# Reading the Elongin-B surface with a nanobody

Our target is Elongin-B, a ubiquitin-like protein that partners with Elongin-C.

Target sequence: MDVFLMIRRKKLTIFTDAKDTTTVLELKKMIEGILKVPPASQMLFNKDSQLMEDETTLAEYGLTSATAKAQCPAPIGLALRKDNGEFEALDLTPYSSPPDLPDVMKSQETNGQEQMDQH

Starting nanobody: QVQLQESGGGLVQAGGSLRLSCAASGTSGTINSMGWYRQAPGKERELVASIWSGGDTNYADSVKGRFTISRDNAKNTVYLQMNSLKPEDTAVYYCAVREVRRGEVITVRRYWGQGTQVTVSS

A model of the two together, with the target as the first chain:
């Protein structure tokens, strides 16, 4: 099942799709390709600020197609390891206005109705 | 928008080999990962193999030791070498890529190919 995520750290925002069977480690590998930070230097937190474990799937944290929709992606917090080896505090200080959804996530709402003959 | 061109499918006898290719074009960002999925009739689409931009690979248990994924970053092309094919490998094989676009926010989207039929006769 497709799930949609909004990954945030300070002013950084990453919108992505995933599967509910995607592991937290797989998500960290995706982030590594973007930020050049290895998974061992990443911590991910769900909306309840619970630390997400590498070997656990997104579904096991309650992320489903019903709760993590393209129009309303599930928030995931990101904290990175500092130069001293300790992790920074999770900082999700809101912007004065939240980022708009990218157009690709807006258009997927129409196709997200499982119209089987749409490719 | 990313477009994916798969090739290399076909009919082969059990024990034979095929090599699938998938070229990605129309990218305006970078390719974060590439991979192959397959779907047999009446079954859900399953991951076969994936390769990340750093070269790390992942394989389904059912294909380990028989299939090898590789990529040519200069051509944005991913390959799947399929050896020792079995009838249970019969499926439509789909190429998939993750494209990263950097702007005011970073957006990652997965794109799918049209699929190529692989049929392994006994």
């Amino acid at each position: 099942m497709d799930v949609f995520l909004m990954i945030r750290r300070k002013k950084l925002t990453i919108f992505t799709d995933a599967k509910d069977t995607t592991t937290v480690l797989e998500l960290k590998k995706m982030i590594e390709g973007i930020l050049k930070v290895p998974p061992a230097s990443q911590m991910l937190f769900n909306k309840d600020s619970q630390l997400m474990e590498d070997e656990t799937t997104l579904a096991e944290y309650g992320l489903t197609s019903a709760t993590a929709k393209a129009q309303c992606p599930a928030p995931i917090g990101l904290a990175l390891r500092k130069d001293n080896g300790e992790f920074e505090a999770l900082d999700l200080t809101p912007y004065s206005s939240p980022p708009d959804l990218p157009d690709v996530m807006k258009s997927q709402e129409t196709n997200g109705q499982e119209q089987m003959d749409q490719h | 928008q990313v477009q994916l061109q798969e090739s290399g499918g076909g009919l082969v006898q059990a024990g034979g080999s095929l090599r699938l290719s998938c070229a990605a074009s129309g990218t305006s960002g970078t390719i974060n990962s590439m991979g192959w999925y397959r779907q047999a009739p009446g079954k859900e689409r399953e991951l076969v193999a994936s390769i990340w931009s750093g070269g790390d690979t992942n394989y389904a248990d059912s294909v380990k030791g028989r299939f090898t994924i590789s990529r040519d970053n200069a051509k944005n092309t991913v390959y799947l070498q399929m050896n020792s094919l079995k009838p249970e490998d019969t499926a439509v094989y789909y190429c998939a890529v993750r494209e990263v676009r950097r702007g005011e926010v970073i957006t990652v989207r997965r794109y799918w190919g049209q699929g190529t039929q692989v049929t392994v006769s006994s």

The site combines the target's exposed strand, L12 to K19, a helix carrying K29, M30 and I34, and a stretch of tail around P102. The nanobody's CDR3 pairs with the strand, while CDR1 and CDR2 meet the helix. Numbering is sequential along each chain, and mutations always belong to the nanobody.

Every structure and every effect on binding here is a computed prediction, and nothing is measured. The starting nanobody is our first lead.

## 1. S53R+R102S+R110K

Binder S53 grazes target G33, R102 hydrogen-bonds to the backbone of target I34, and R110 forms a salt bridge with target D2. Predicted binding is sharply reduced. Both polar links disappear, and R53 sits near the like-charged target K36. Any of these could contribute.

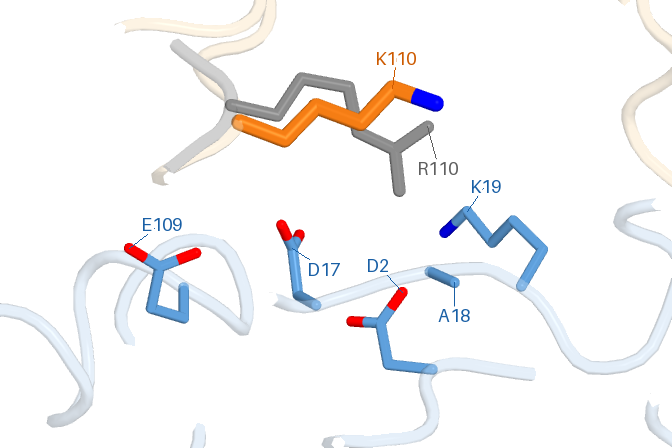
R110K near target D2, D17 and K19, with the old side chain gray, the new one orange and target residues blue. Each close-up shows one of several predicted models, with close polar atoms joined by dashes; the text goes by what most predictions agree on, which may be fewer bonds.

## 2. R98Y+I106F+R110T

Here R98 brushes target M30, I106 nestles among target L12, I14 and I34, and R110 pairs with target D2. The modelled interaction gets much weaker. Y98 leans on target M30 and F106 keeps the same neighbours, but the salt bridge and binder R102's hydrogen bond go. The rings may fit awkwardly, though we cannot separate the causes.

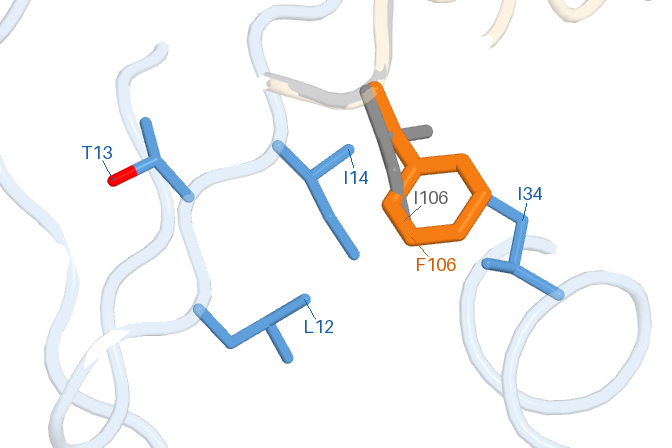
I106F among target L12, T13, I14 and I34.

## 3. V108S+R109F

V108 pairs its backbone with target F15 and touches target T16 and M30, while R109 rests on target V104. This mutant greatly reduces predicted binding. It has no reliable placement, so contacts cannot tell us why.

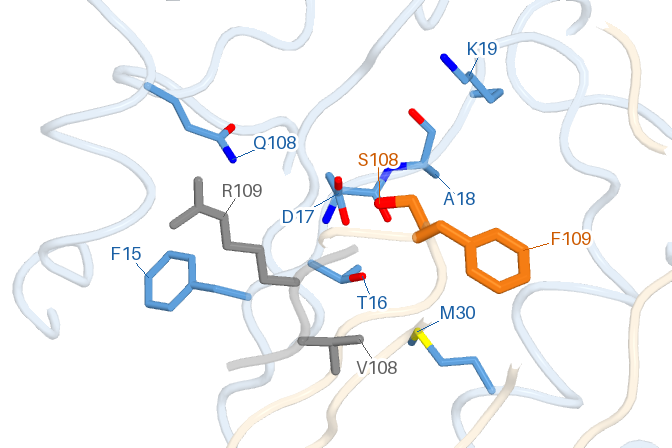
V108S+R109F overlaid on the lead's pose, near target F15, T16 and M30.

## 4. R109V+R110H

Now take both arginines, R109 against target V104 and R110 reaching target D2, D17 and K19. The result is a far weaker modelled interaction. V109 keeps its contact, but H110 retains only target D17 and no longer bonds to it through its own backbone. That may loosen this end of the loop.

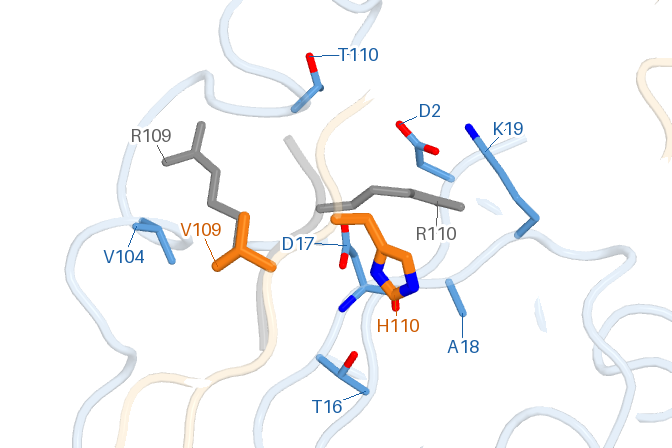
R109V+R110H near target D2, D17, K19 and V104.

## 5. D56N+I106S+T107P

D56 forms a salt bridge with target K29, I106 covers the hydrophobic patch between strand and helix, and T107 touches target P102. Predicted binding falls steeply, and the pose becomes uncertain. Plausibly, serine leaves the patch uncovered while proline distorts the pairing strand.

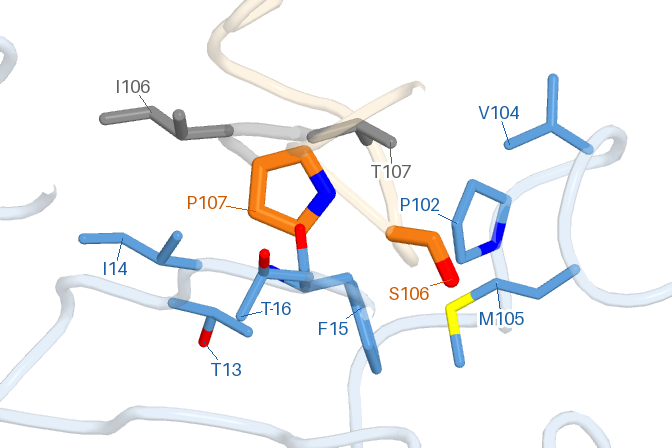
I106S+T107P overlaid on the lead's pose, near target I14, F15 and P102.

## 6. V105K+I106R+R109F

V105 lies against target T13, F15 and P99, I106 occupies its patch, and R109 meets target V104. The modelled interaction gets far weaker, with no dependable pose. Putting two positive charges against largely nonpolar surfaces is a likely cost.

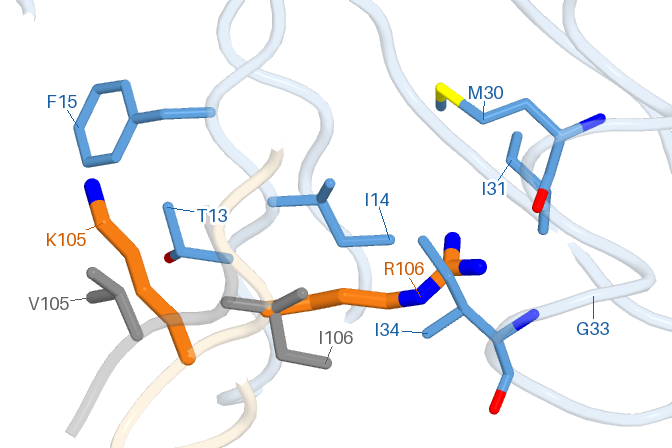
V105K+I106R overlaid on the lead's pose, near target T13, I14, F15 and I34.

## 7. D56W+V100R+V108T

In the current lead, D56 pairs with target K29, V100 touches target I34, and V108 contacts target T16 and M30. We get a large reduction in predicted binding. No clear arrangement emerges, so the removed acid and the new charge beside target I34 are only suspects.

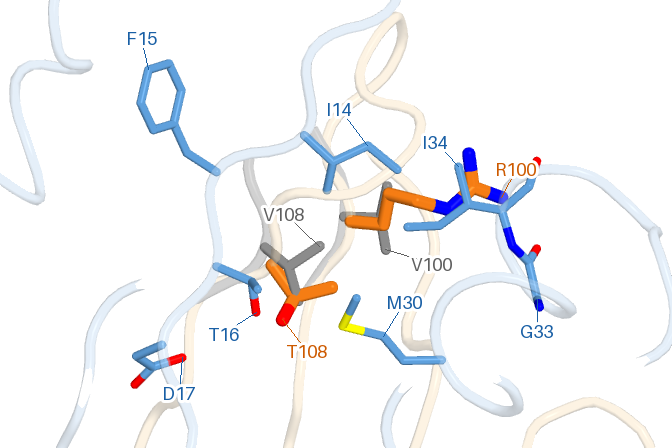
V100R+V108T overlaid on the lead's pose, near target T16, M30 and I34.

## 8. V100S+I106S

Both V100 and I106 press against target I34. With two serines, predicted binding is greatly reduced. The nanobody finds no convincing position, probably because small polar side chains cannot replace that hydrophobic cover.

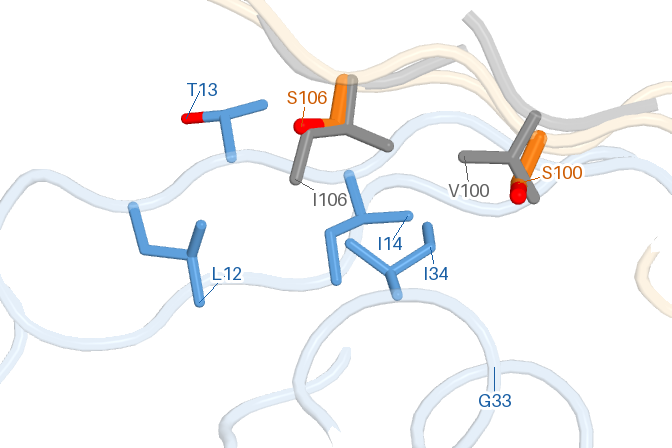
V100S+I106S near target L12, I14 and I34.

## 9. I106W+V108K+R109G

I106 and V108 both pair with the target strand, and R109 touches target V104. The modelled interaction weakens drastically, leaving no trustworthy contacts to read. Crowding, a partly buried charge and a more flexible backbone are all possible reasons.

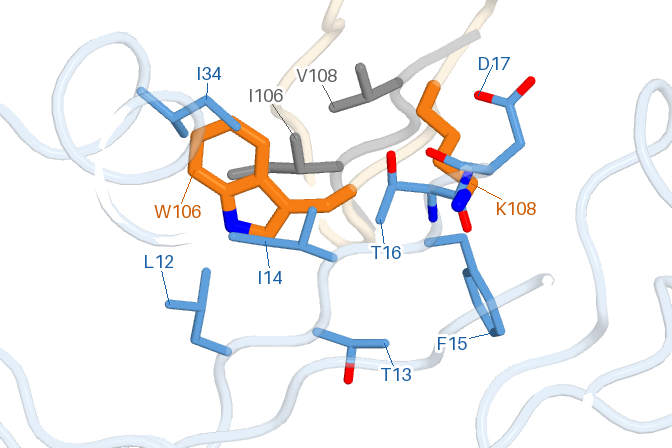
I106W+V108K overlaid on the lead's pose, along target L12 to D17 and near target I34.

## 10. T107I+V108A

T107 contacts target P102, and the side chain of V108 sits against target T16 and M30. Predicted binding is improved, and this mutant becomes the current lead.

I107 reaches both P102 and V104 of the target, a nonpolar pair that suits isoleucine. A108 gives up valine's packing but keeps the strand pairing and adds a backbone hydrogen bond to target T16. Binder R98 now bonds to target T16 and D17, and binder N58 to target E26. Perhaps alanine makes room for R98, although neither mutation is tested alone.

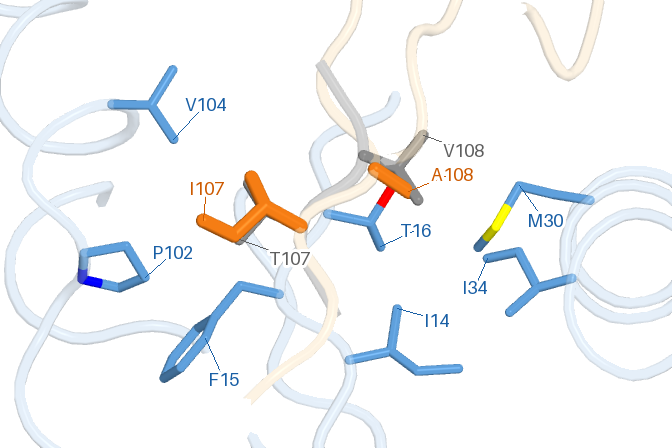
T107I+V108A near target T16, M30, P102 and V104.

## 11. R98K+R101L+R110F

R98 bonds to target T16 and D17, R101 has no consistent partner, and R110 now forms salt bridges with target D2 and D17. The modelled interaction gets stronger, so all three mutations carry forward.

K98 preserves arginine's contacts, including a salt bridge to target D17, and L101 stays uninvolved. F110 lies against target D17 and keeps the backbone hydrogen bond to it, while binder A108 gains one to the same residue. The salt bridges from position 110 thus appear dispensable here, but the source of the gain is unclear.

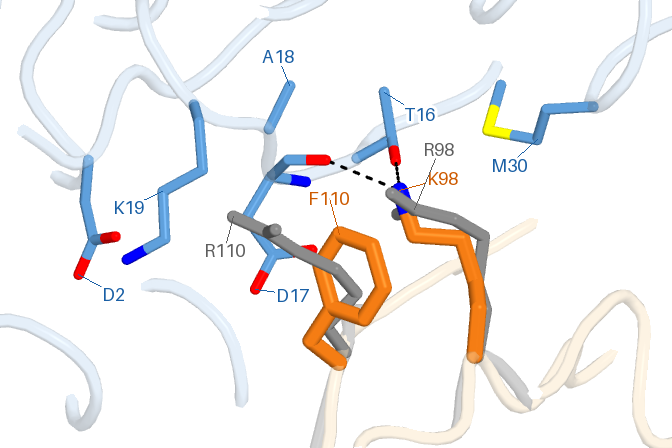
R98K+R110F near target D2, T16, D17 and M30.

## 12. N32I+R102F

N32 and R102 hydrogen-bond to the target helix backbone, at M30 and I34 respectively. Predicted binding is reduced, and we keep the current lead. Both replacements still touch the helix, but neither side chain can make those bonds. The pose shifts and binder D56 loses target K29, suggesting that the bonds help align the nanobody.

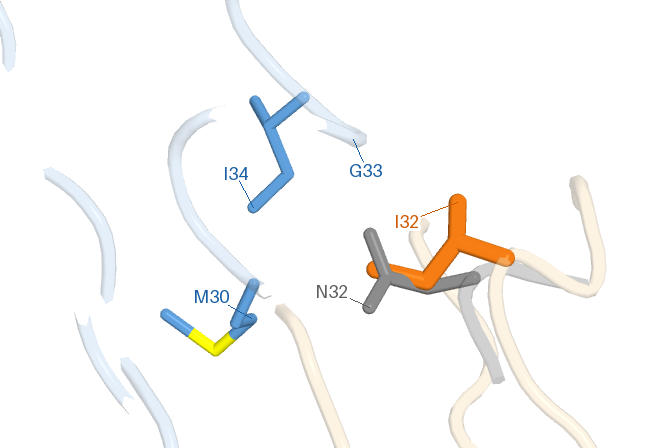
N32I beside target M30, G33 and I34.

## 13. V100L+R102K+A108W

V100 and R102 both contact target I34, and A108 pairs with the target strand. The modelled interaction gets much weaker, and its geometry is unresolved. Tryptophan may be too large for alanine's space, though the other mutations could matter too.

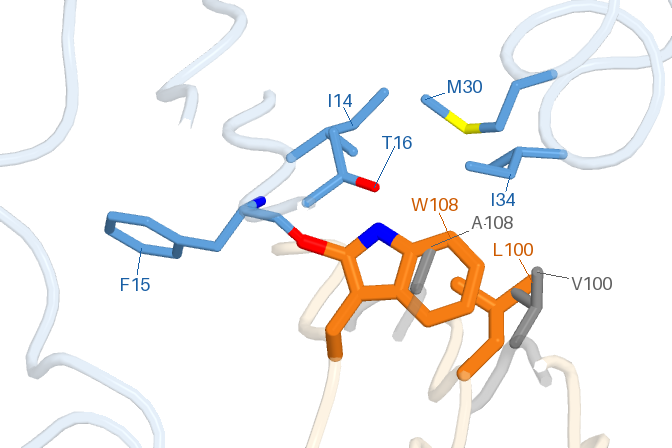
V100L+A108W near target I14, T16, M30 and I34.

## 14. S28I+G54D+V105Y

Neither S28 nor G54 makes a lasting contact, while V105 touches target T13 and F15. This combination improves predicted binding and becomes the current lead.

D54 adds a salt bridge to target K29, despite the like charge of target E32 nearby. Y105 keeps valine's contacts and extends to target P99, a natural partner for an aromatic ring. Either could explain the gain, whereas I28 still has no steady partner.

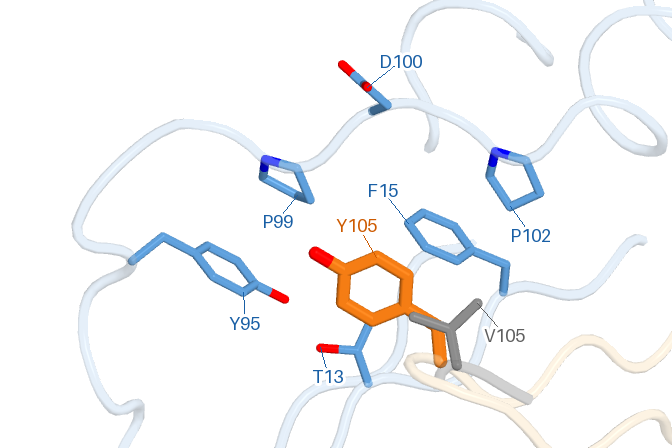
V105Y near target T13, F15 and P99.

## 15. R102Y+Y105V+A108V

R102 bonds to the backbone of target I34, Y105 reaches target P99, and A108 bonds to target F15 and T16. Predicted binding is sharply reduced, so the current lead stands.

Y102 loses the hydrogen bond, and V105 falls short of the proline. V108 regains its packing, but binder K98 loses its bonds to target T16 and D17. That fits the idea that alanine leaves room for residue 98, without proving it.

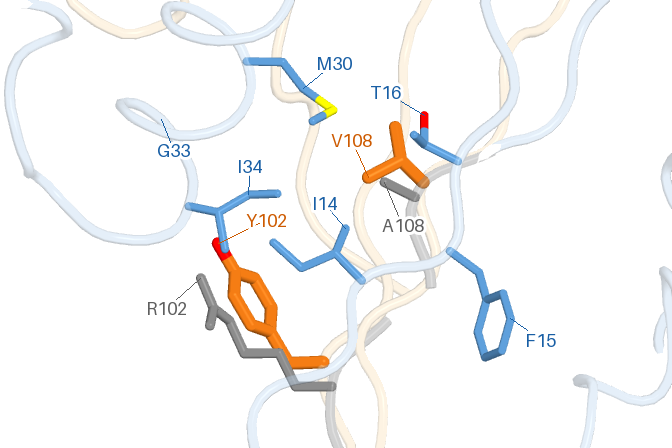
R102Y+A108V near target T16, M30 and I34.

## What this target wants

The best design is mutant 14, carrying S28I+G54D+R98K+R101L+V105Y+T107I+V108A+R110F. Its predicted binding is greatly improved over the start, and its interface is modelled with confidence.

Final sequence: QVQLQESGGGLVQAGGSLRLSCAASGTIGTINSMGWYRQAPGKERELVASIWSDGDTNYADSVKGRFTISRDNAKNTVYLQMNSLKPEDTAVYYCAVKEVLRGEYIIARFYWGQGTQVTVSS

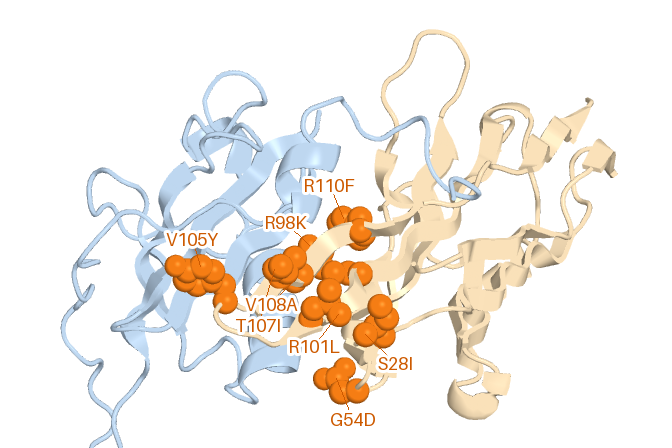
The final complex, with the target pale blue, the nanobody pale orange and side chains that differ from the start as orange spheres.

The predictions favor a CDR3 that pairs backbone to backbone with target T13 and F15 through binder positions 106 and 108. Around that pairing they favor hydrophobic cover: V100 and I106 against target I34, Y105 reaching target P99, and I107 against target P102 and V104. Alanine at 108 goes well with a positive residue at 98 that reaches target T16 and D17, while position 110 can be aromatic.

Along the target helix, they favor hydrogen-bond donors at binder positions 32 and 102, and acids at 54 and 56 facing target K29.

They argue against polar, charged or aromatic replacements for I106, polar or charged residues at 100, proline at 107 and bulk at 108. Because every mutant combines mutations, each of these preferences remains an inference.